# Mutating a minibinder against a DbpA RNA binding domain-containing protein

The target is a DbpA RNA binding domain-containing protein from Eubacteriales, possibly just one domain of it.

Target sequence: MHSEVTRIYLNAGKKKKIRIIDIVGTFSNIKGINNEDIGVIEVHDLYSYVDVLNYKGEKFLKDYNQINIKKKLVKVRRDNKI

Starting minibinder: MTIDELVRIVAELLLPENRRRFRRMVRQYRRGIEPISPERQREDQRFFRENLSSDGWLYFLILLSLLMDEDERRRRRRAAQ

The predicted pose of the binder on its target:
């Protein structure tokens, strides 16, 4: 079975003032993604991870290769280490 | 909304048996000597996601963001002494 959980890589982190609340606010407003679909969030210095649950992460990645977080354009991709 | 208010909200949304672990986690961010490892952070997030409704999980993530900001400021102040 394909994974219910997709770990999303974001090429922005603490150095760009990205916080958990910023990631939550952004992802909860993406069409097709609700609060219940947001899982573990990690914010590192130069990058971040967010889990998208309920089989919705792969569809998100088909539609997006970048998103706006705090008015910054942030690249997104699947994290290959899940 | 303050950290104290969010702690009360999330605790009320948890089953009683999960409140002790939750308050211990909060205490570690607010008063802990050692930074919480990324592995422990992921473990705690998974646990509480599985034990909160979707609304409770949102409150938890907001709280966690504030706790991390406070912890970073506290550690920066300590390093400057």
């Amino acid at each position: 079975m394909h994974s219910e959980v997709t770990r999303i890589y974001l090429n922005a982190g603490k150095k760009k003032k990205i916080r958990i609340i910023d990631i939550v606010g952004t992802f909860s407003n993406i069409k097709g993604i609700n609060n219940e679909d947001i899982g573990v969030i990690e914010v590192h210095d130069l990058y971040s991870y967010v889990d998208v649950l309920n089989y919705k992460g792969e569809k998100f990645l088909k539609d997006y290769n970048q998103i706006n977080i705090k008015k910054k354009l942030v690249k997104v991709r699947r994290d290959n280490k899940i | 909304m303050t950290i104290d208010e969010l702690v009360r909200i999330v605790a009320e949304l948890l089953l009683p048996e999960n409140r002790r672990r939750f308050r211990r986690m909060v205490r570690q961010y607010r008063r802990g000597i050692e930074p919480i490892s990324p592995e422990r952070q992921r473990e705690d997030q998974r646990f509480f996601r599985e034990n909160l409704s979707s609304d409770g999980w949102l409150y938890f993530l907001i709280l966690l963001s504030l706790l991390m900001d406070e912890d970073e400021r506290r550690r920066r102040r300590r390093a400057a002494q």

All structures and binding outcomes below are computational predictions, not measurements.

## M25V + L58I

If the binder takes on M25V + L58I, its engagement with the target will likely be enhanced. On binder helix 4, L58 rests against target N35. Isoleucine keeps that contact and also reaches target V24, so branching closer to the backbone may suit this hydrophobic spot. Position 25, on helix 2, has no steady target contact in either form, though its contribution can't be separated out. This mutant becomes the current lead.

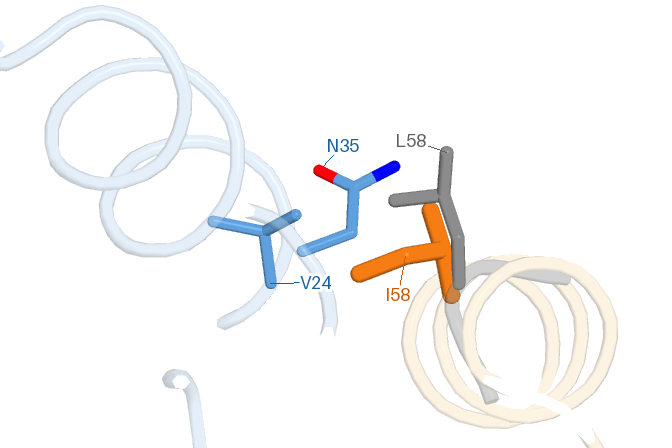
L58I beside target V24 and N35, with the old side chain in gray, the new one in orange and target residues in blue. Here and below, any dashes link polar atoms that lie close in one sampled model; the discussion ignores those that don't recur across predictions.

## I58Y + D69Q

The I58Y + D69Q mutant shows reduced predicted binding. Tyrosine meets the same target residues as isoleucine, V24 and N35, while farther along helix 4, glutamine settles against target R19, which aspartate only grazed. These contacts don't explain the loss, although the ring may be too bulky for position 58. The current lead stays.

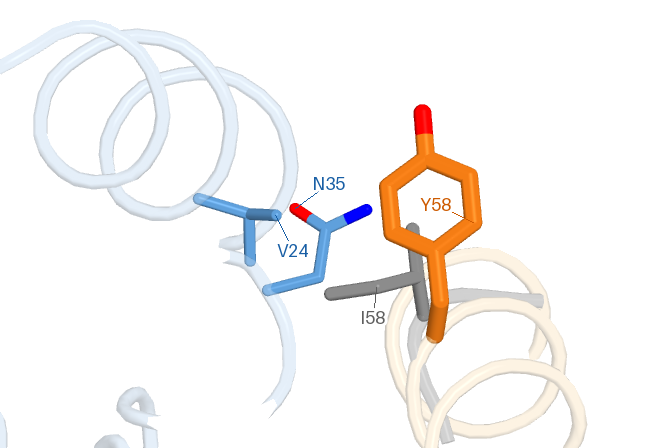
I58Y next to target V24 and N35.

## L61F + D69E

Here is the call for L61F + D69E: predicted binding is sharply down. F61 touches target I20, V24 and I41 just as leucine did, and binder E69 and E72 even gain salt bridges to target R19 and K14, respectively. But binder I58 loses target V24, and binder S65 loses both its contact with target I20 and its hydrogen bond to the I21 backbone. The larger ring may prop helix 4 away from the surface, at a cost the new charge pairs can't repay.

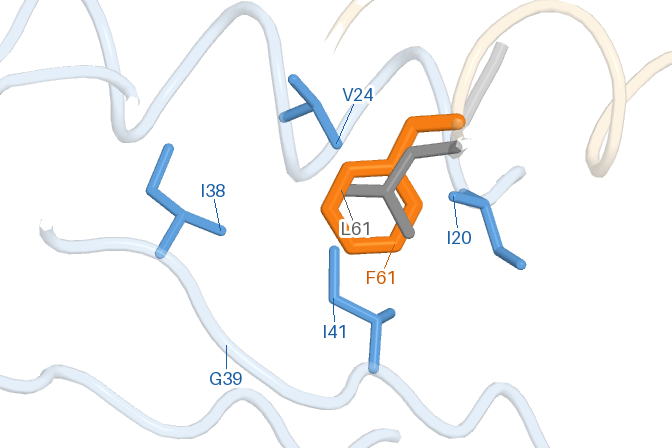
L61F among target I20, V24, I38, G39 and I41.

## S65Y + M68W

Given S65Y + M68W, the mutant is expected to fall far short of the current lead. The small S65 sits against target I20 and I21 and hydrogen bonds to the I21 backbone, while M68 just brushes I20. With two large aromatics on helix 4, the binder docks differently: Y65 lies on target G25 and S28, and W68 on target I21, D22, G25 and N29. The original arrangement probably has no room for them.

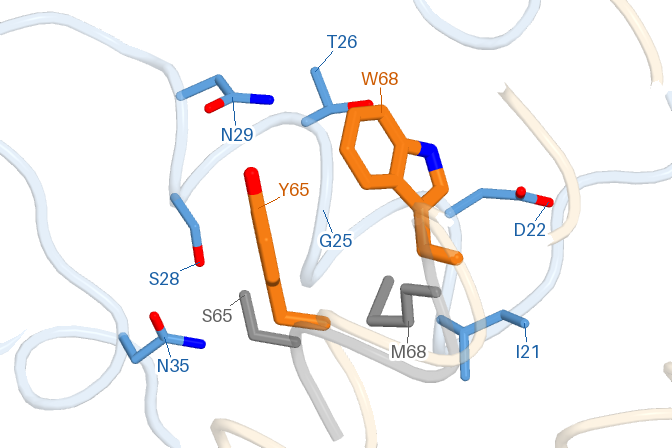
S65Y + M68W near target I21, D22, G25, S28 and N29, with the old binder laid onto the new pose.

## D55T + S65I

In terms of predicted binding, D55T + S65I is a big step backward. The mutant has no reliable placement on the target, so there are no new contacts to read. Binder D55 only skimmed target N35, which makes position 65 the likelier culprit: isoleucine adds bulk and has no hydroxyl to offer the backbone of target I21.

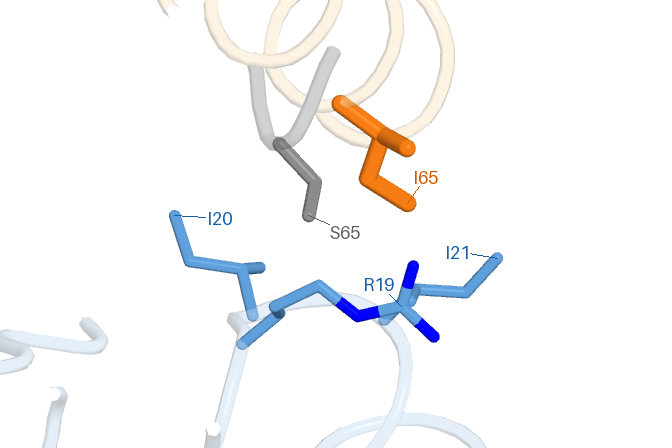
S65I with target R19, I20 and I21.

## Q45M + D69E

Q45M + D69E on the target: probable impairment, and a large one. On helix 3, methionine keeps glutamine's contact with target V40 but loses the hydrogen bond to the I41 backbone. E69 makes only glancing contact with target K14, I20 and V43. The binder shifts, and despite new contacts for its L61 and M68, its R42 parts from target E42 and its S54 from target E36. The glutamine's amide may help hold the binder in register.

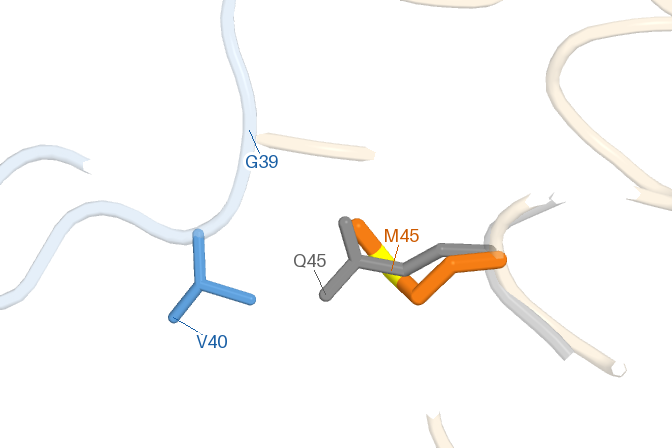
Q45M by target G39 and V40, with the old binder laid onto the new pose.

## R49E + L61V

If the binder takes on R49E + L61V, its engagement will likely be severely impaired. No convincing docked structure emerges. Valine may be too short to span the hydrophobic patch of target I20, V24 and I41 that L61 covers. R49, on helix 3, was only lightly in touch with target I38 and L53, but reversing its charge could also matter.

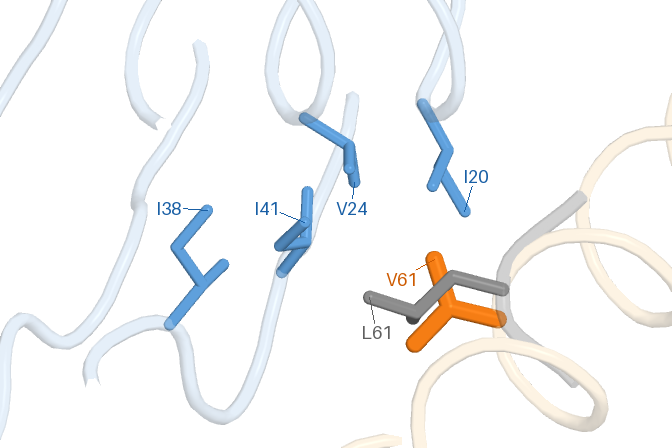
L61V with target I20, V24, I38 and I41.

## I58A + L61A

The I58A + L61A mutant shows greatly reduced binding in the prediction, and it docks another way. A58 loses target V24 and scarcely reaches N35, while A61 trades target I20, V24 and I41 for G39. Cutting both side chains back to methyl groups presumably removes much of the buried hydrophobic surface that seats helix 4.

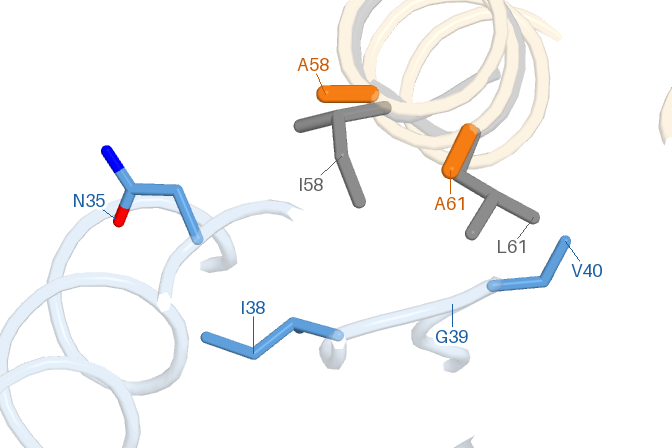
I58A + L61A near target N35, I38, G39 and V40, with the old binder laid onto the new pose.

## R42M + L61K

The call for R42M + L61K is that computed binding is far down, with no trustworthy bound arrangement. In the current lead, R42 on helix 3 lies across target V40 and forms a salt bridge with E42, which neutral methionine cannot do. Lysine at 61 would bring a charge into the target's hydrophobic patch. Either change could account for the loss.

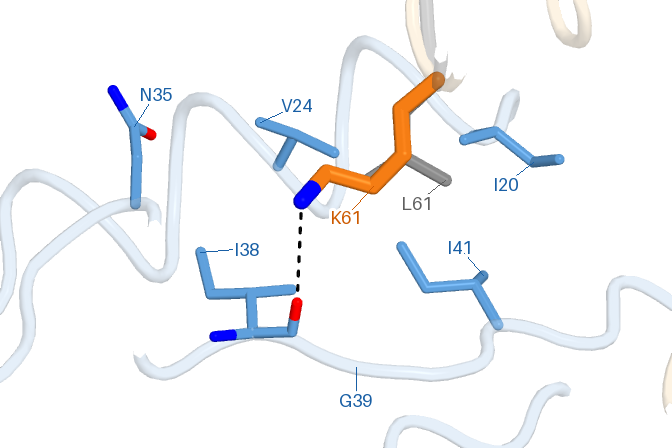
L61K with target I20, V24, N35, I38, G39 and I41.

## S54V + W57Y

Given S54V + W57Y, the mutant is expected to roughly equal the current lead. Both positions are on helix 4, where valine keeps serine's contacts with target N35 and E36. Tyrosine covers target G39 as tryptophan did, with its hydrogen bond going to the G39 backbone instead of I38's. Binder L61 loses target I41. A smaller aromatic seems acceptable at 57, but neither mutation is carried forward.

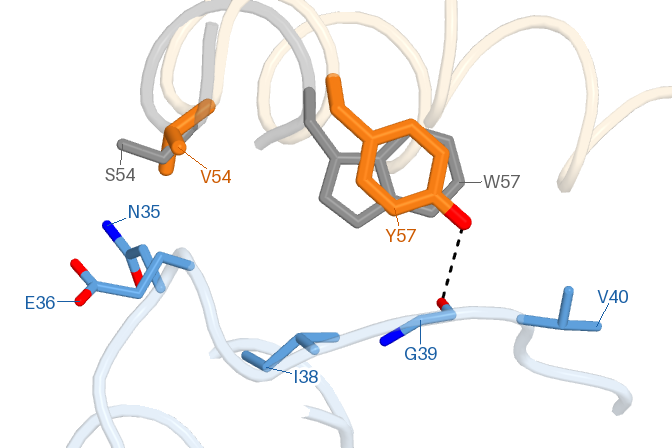
S54V + W57Y alongside target N35, E36, I38, G39 and V40.

## Q45A + D69F

For modelled binding, Q45A + D69F is a major step back, leaving the binder without a dependable position on the target. Alanine removes the amide that bonded to the backbone of target I41, along with most of the side chain that met V40. Phenylalanine replaces a negative charge near target R19. The missing hydrogen bond is a plausible cause, as with Q45M, though both mutants also change position 69.

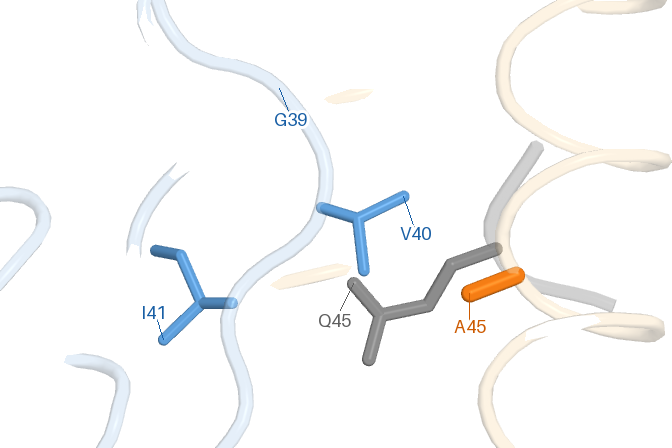
Q45A with target G39, V40 and I41.

## P38M + W57F

P38M + W57F on the target: probable improvement. P38, on helix 3, had no lasting target contact, whereas the longer methionine reaches target E42 and H44 and extends the interface. F57 gives up the hydrogen bond to the target's I38 backbone but still covers G39, where the lack of a side chain may leave a good seat for a flat ring.

Elsewhere, binder D55 gains a hydrogen bond to target N35 and binder I58 picks up target I38, while binder L61 loses target I41. Neither mutation can claim the gain alone. Both join M25V + L58I in the current lead.

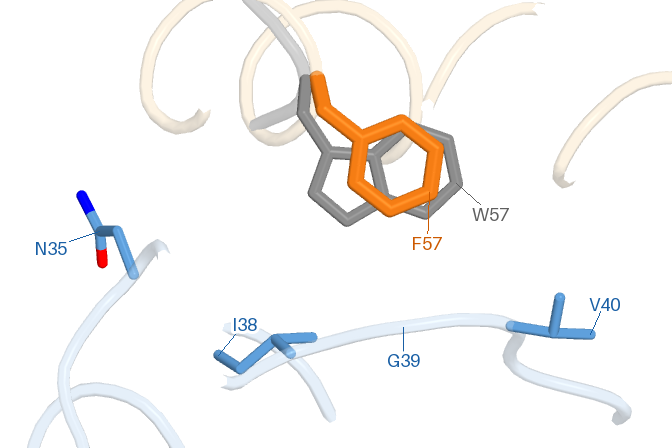
W57F beside target N35, I38, G39 and V40.

## M38V + S54T

With M38V + S54T, the binder's engagement will likely be impaired. Locally little changes: valine still meets target E42 and H44, and threonine keeps target E36 while adding N35. The losses lie elsewhere, in binder D55's hydrogen bond to target N35, binder I58's contact with target I38, and the salt bridge that the current lead's D69 makes with target R19. The branched replacements may subtly alter how the helices sit.

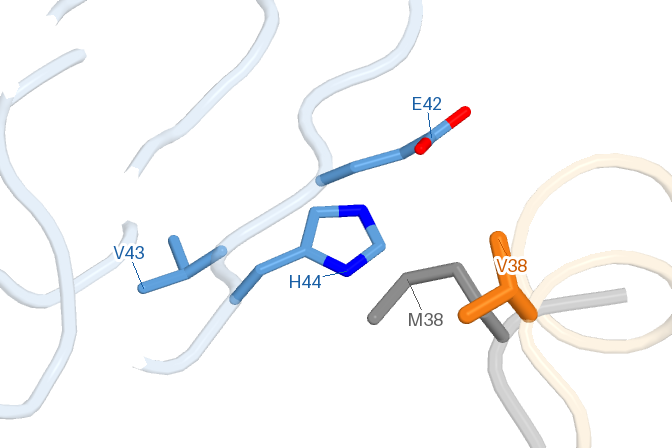
M38V next to target E42, V43 and H44.

## M1P + S54A

The M1P + S54A mutant shows essentially unchanged predicted binding. Position 1, in a loop at the binder's start, has no steady contact before or after. Alanine at 54 leans on target E36 just as serine did, suggesting that this hydroxyl is dispensable. Neither mutation is kept.

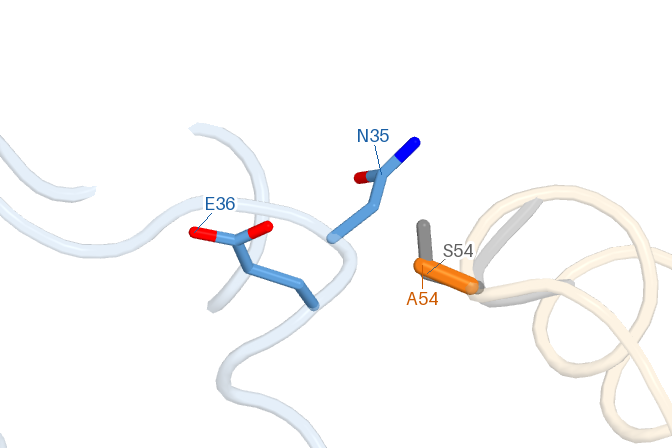
S54A beside target N35 and E36.

## R42A + Q45I

Here is the call for R42A + Q45I: predicted binding is steeply down. A42 still touches target E42 but loses the salt bridge and the V40 contact. I45 stays on target V40 without bonding to the I41 backbone. On helix 4, binder D55, I58 and S65 also lose their respective contacts with target N35, I38 and I20. Nonpolar contact alone seems a poor substitute for polar pairing along this target strand.

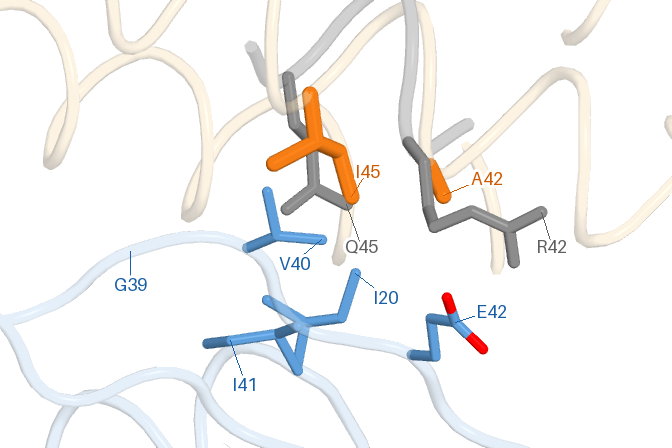
R42A + Q45I with target I20, G39, V40, I41 and E42.

## L61I + S65K

Given L61I + S65K, binding is expected to fall far below the current lead's, and the mutant can't be placed with confidence. Isoleucine changes the shape that leucine presented to target I20 and V24. Lysine puts a long, charged chain where serine nestled against the backbone of target I21. That looks like the harsher change, but the pair doesn't tell us whether L61I alone is tolerated.

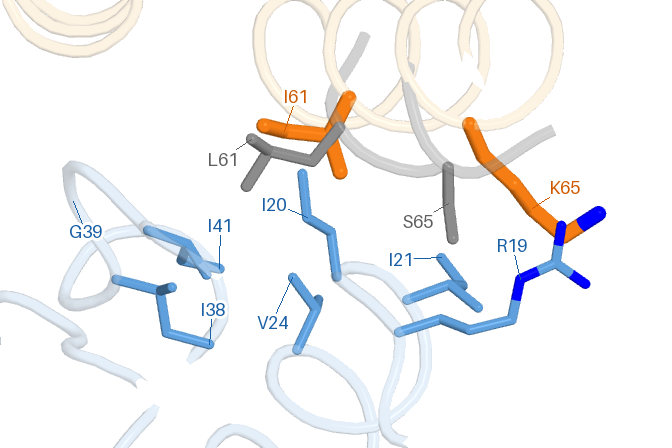
L61I + S65K with target R19, I20, I21, V24 and I41.

## F57L + I58N

In terms of computed binding, F57L + I58N is a large step backward. Leucine fails to keep the ring's contact with target G39. Polar asparagine only skirts target I21, V24 and N35, where isoleucine sat against V24, N35 and I38. Binder S54, D55 and S65 lose contacts too, suggesting that the aromatic and its hydrophobic neighbor help seat this whole stretch of helix 4.

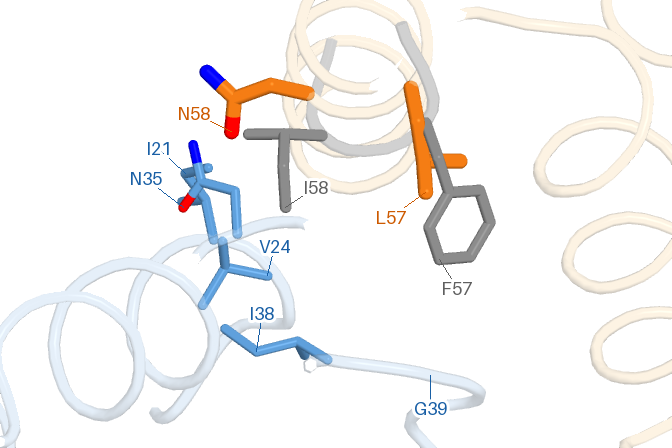
F57L + I58N near target I21, V24, N35, I38 and G39.

## S65A + D69N

S65A + D69N on the target: probable impairment, by a wide margin. Alanine loses the hydrogen bond to the target's I21 backbone and hardly meets I20 or I21. Neutral asparagine gives up the salt bridge to target R19, and binder M68 slips off target I20. Crowding is an unlikely explanation here, so small size may not be enough at 65, though the lost charge at 69 could share the blame.

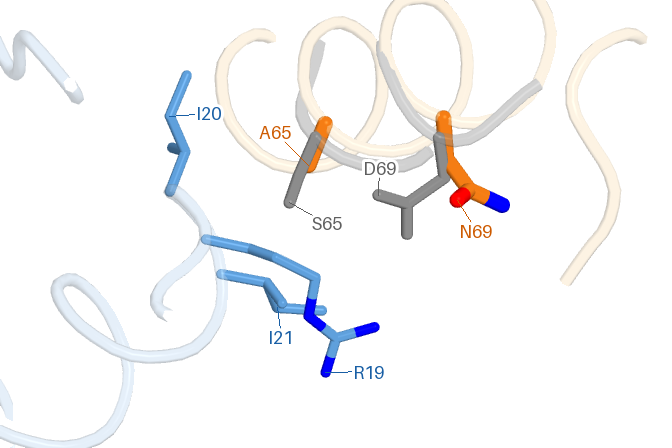
S65A + D69N beside target R19, I20 and I21.

## M25V + P38M + W57F + L58I

The best design overall carries these four mutations and is predicted to bind far better than the starting minibinder, with a confidently modelled interface.

Final sequence: MTIDELVRIVAELLLPENRRRFRRVVRQYRRGIEPISMERQREDQRFFRENLSSDGFIYFLILLSLLMDEDERRRRRRAAQ

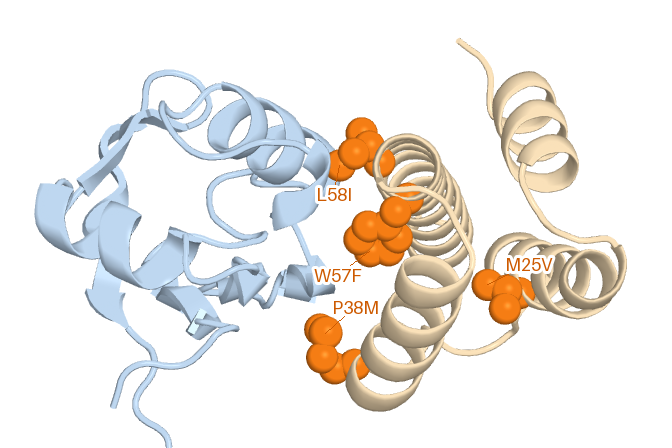
The final complex, with the target in pale blue, the binder in pale orange and side chains that differ from the start as orange spheres.

## What this target wants from a binder

Because the mutations come in pairs, preferences at single positions are inferences. On binder helix 4, the predictions favor medium-sized aliphatic side chains: I58 against target V24, N35 and I38, and L61 against target I20 and V24. Binder I62, L64 and M68 add cover over target I20 and I21. Position 57 appears to need an aromatic ring over target G39 more than it needs a hydrogen bond.

Around that core, the predictions favor well-placed polar groups. Binder Q45 and S65 hydrogen bond to the target backbone at I41 and I21, respectively, and binder R42 pairs with target E42. Every mutant that replaces one of them fares far worse. The best design also has M38 reaching target E42 and H44, D55 bonding to target N35 and D69 pairing with target R19. Binder position 54 is more forgiving, accepting alanine or valine.

The predictions argue against replacing L61, putting a bulky, tiny or polar side chain at 58, enlarging S65, or trading the polar groups at 42, 45 and 65 for nonpolar ones. They favor keeping this close central fit over gaining salt bridges at its edge.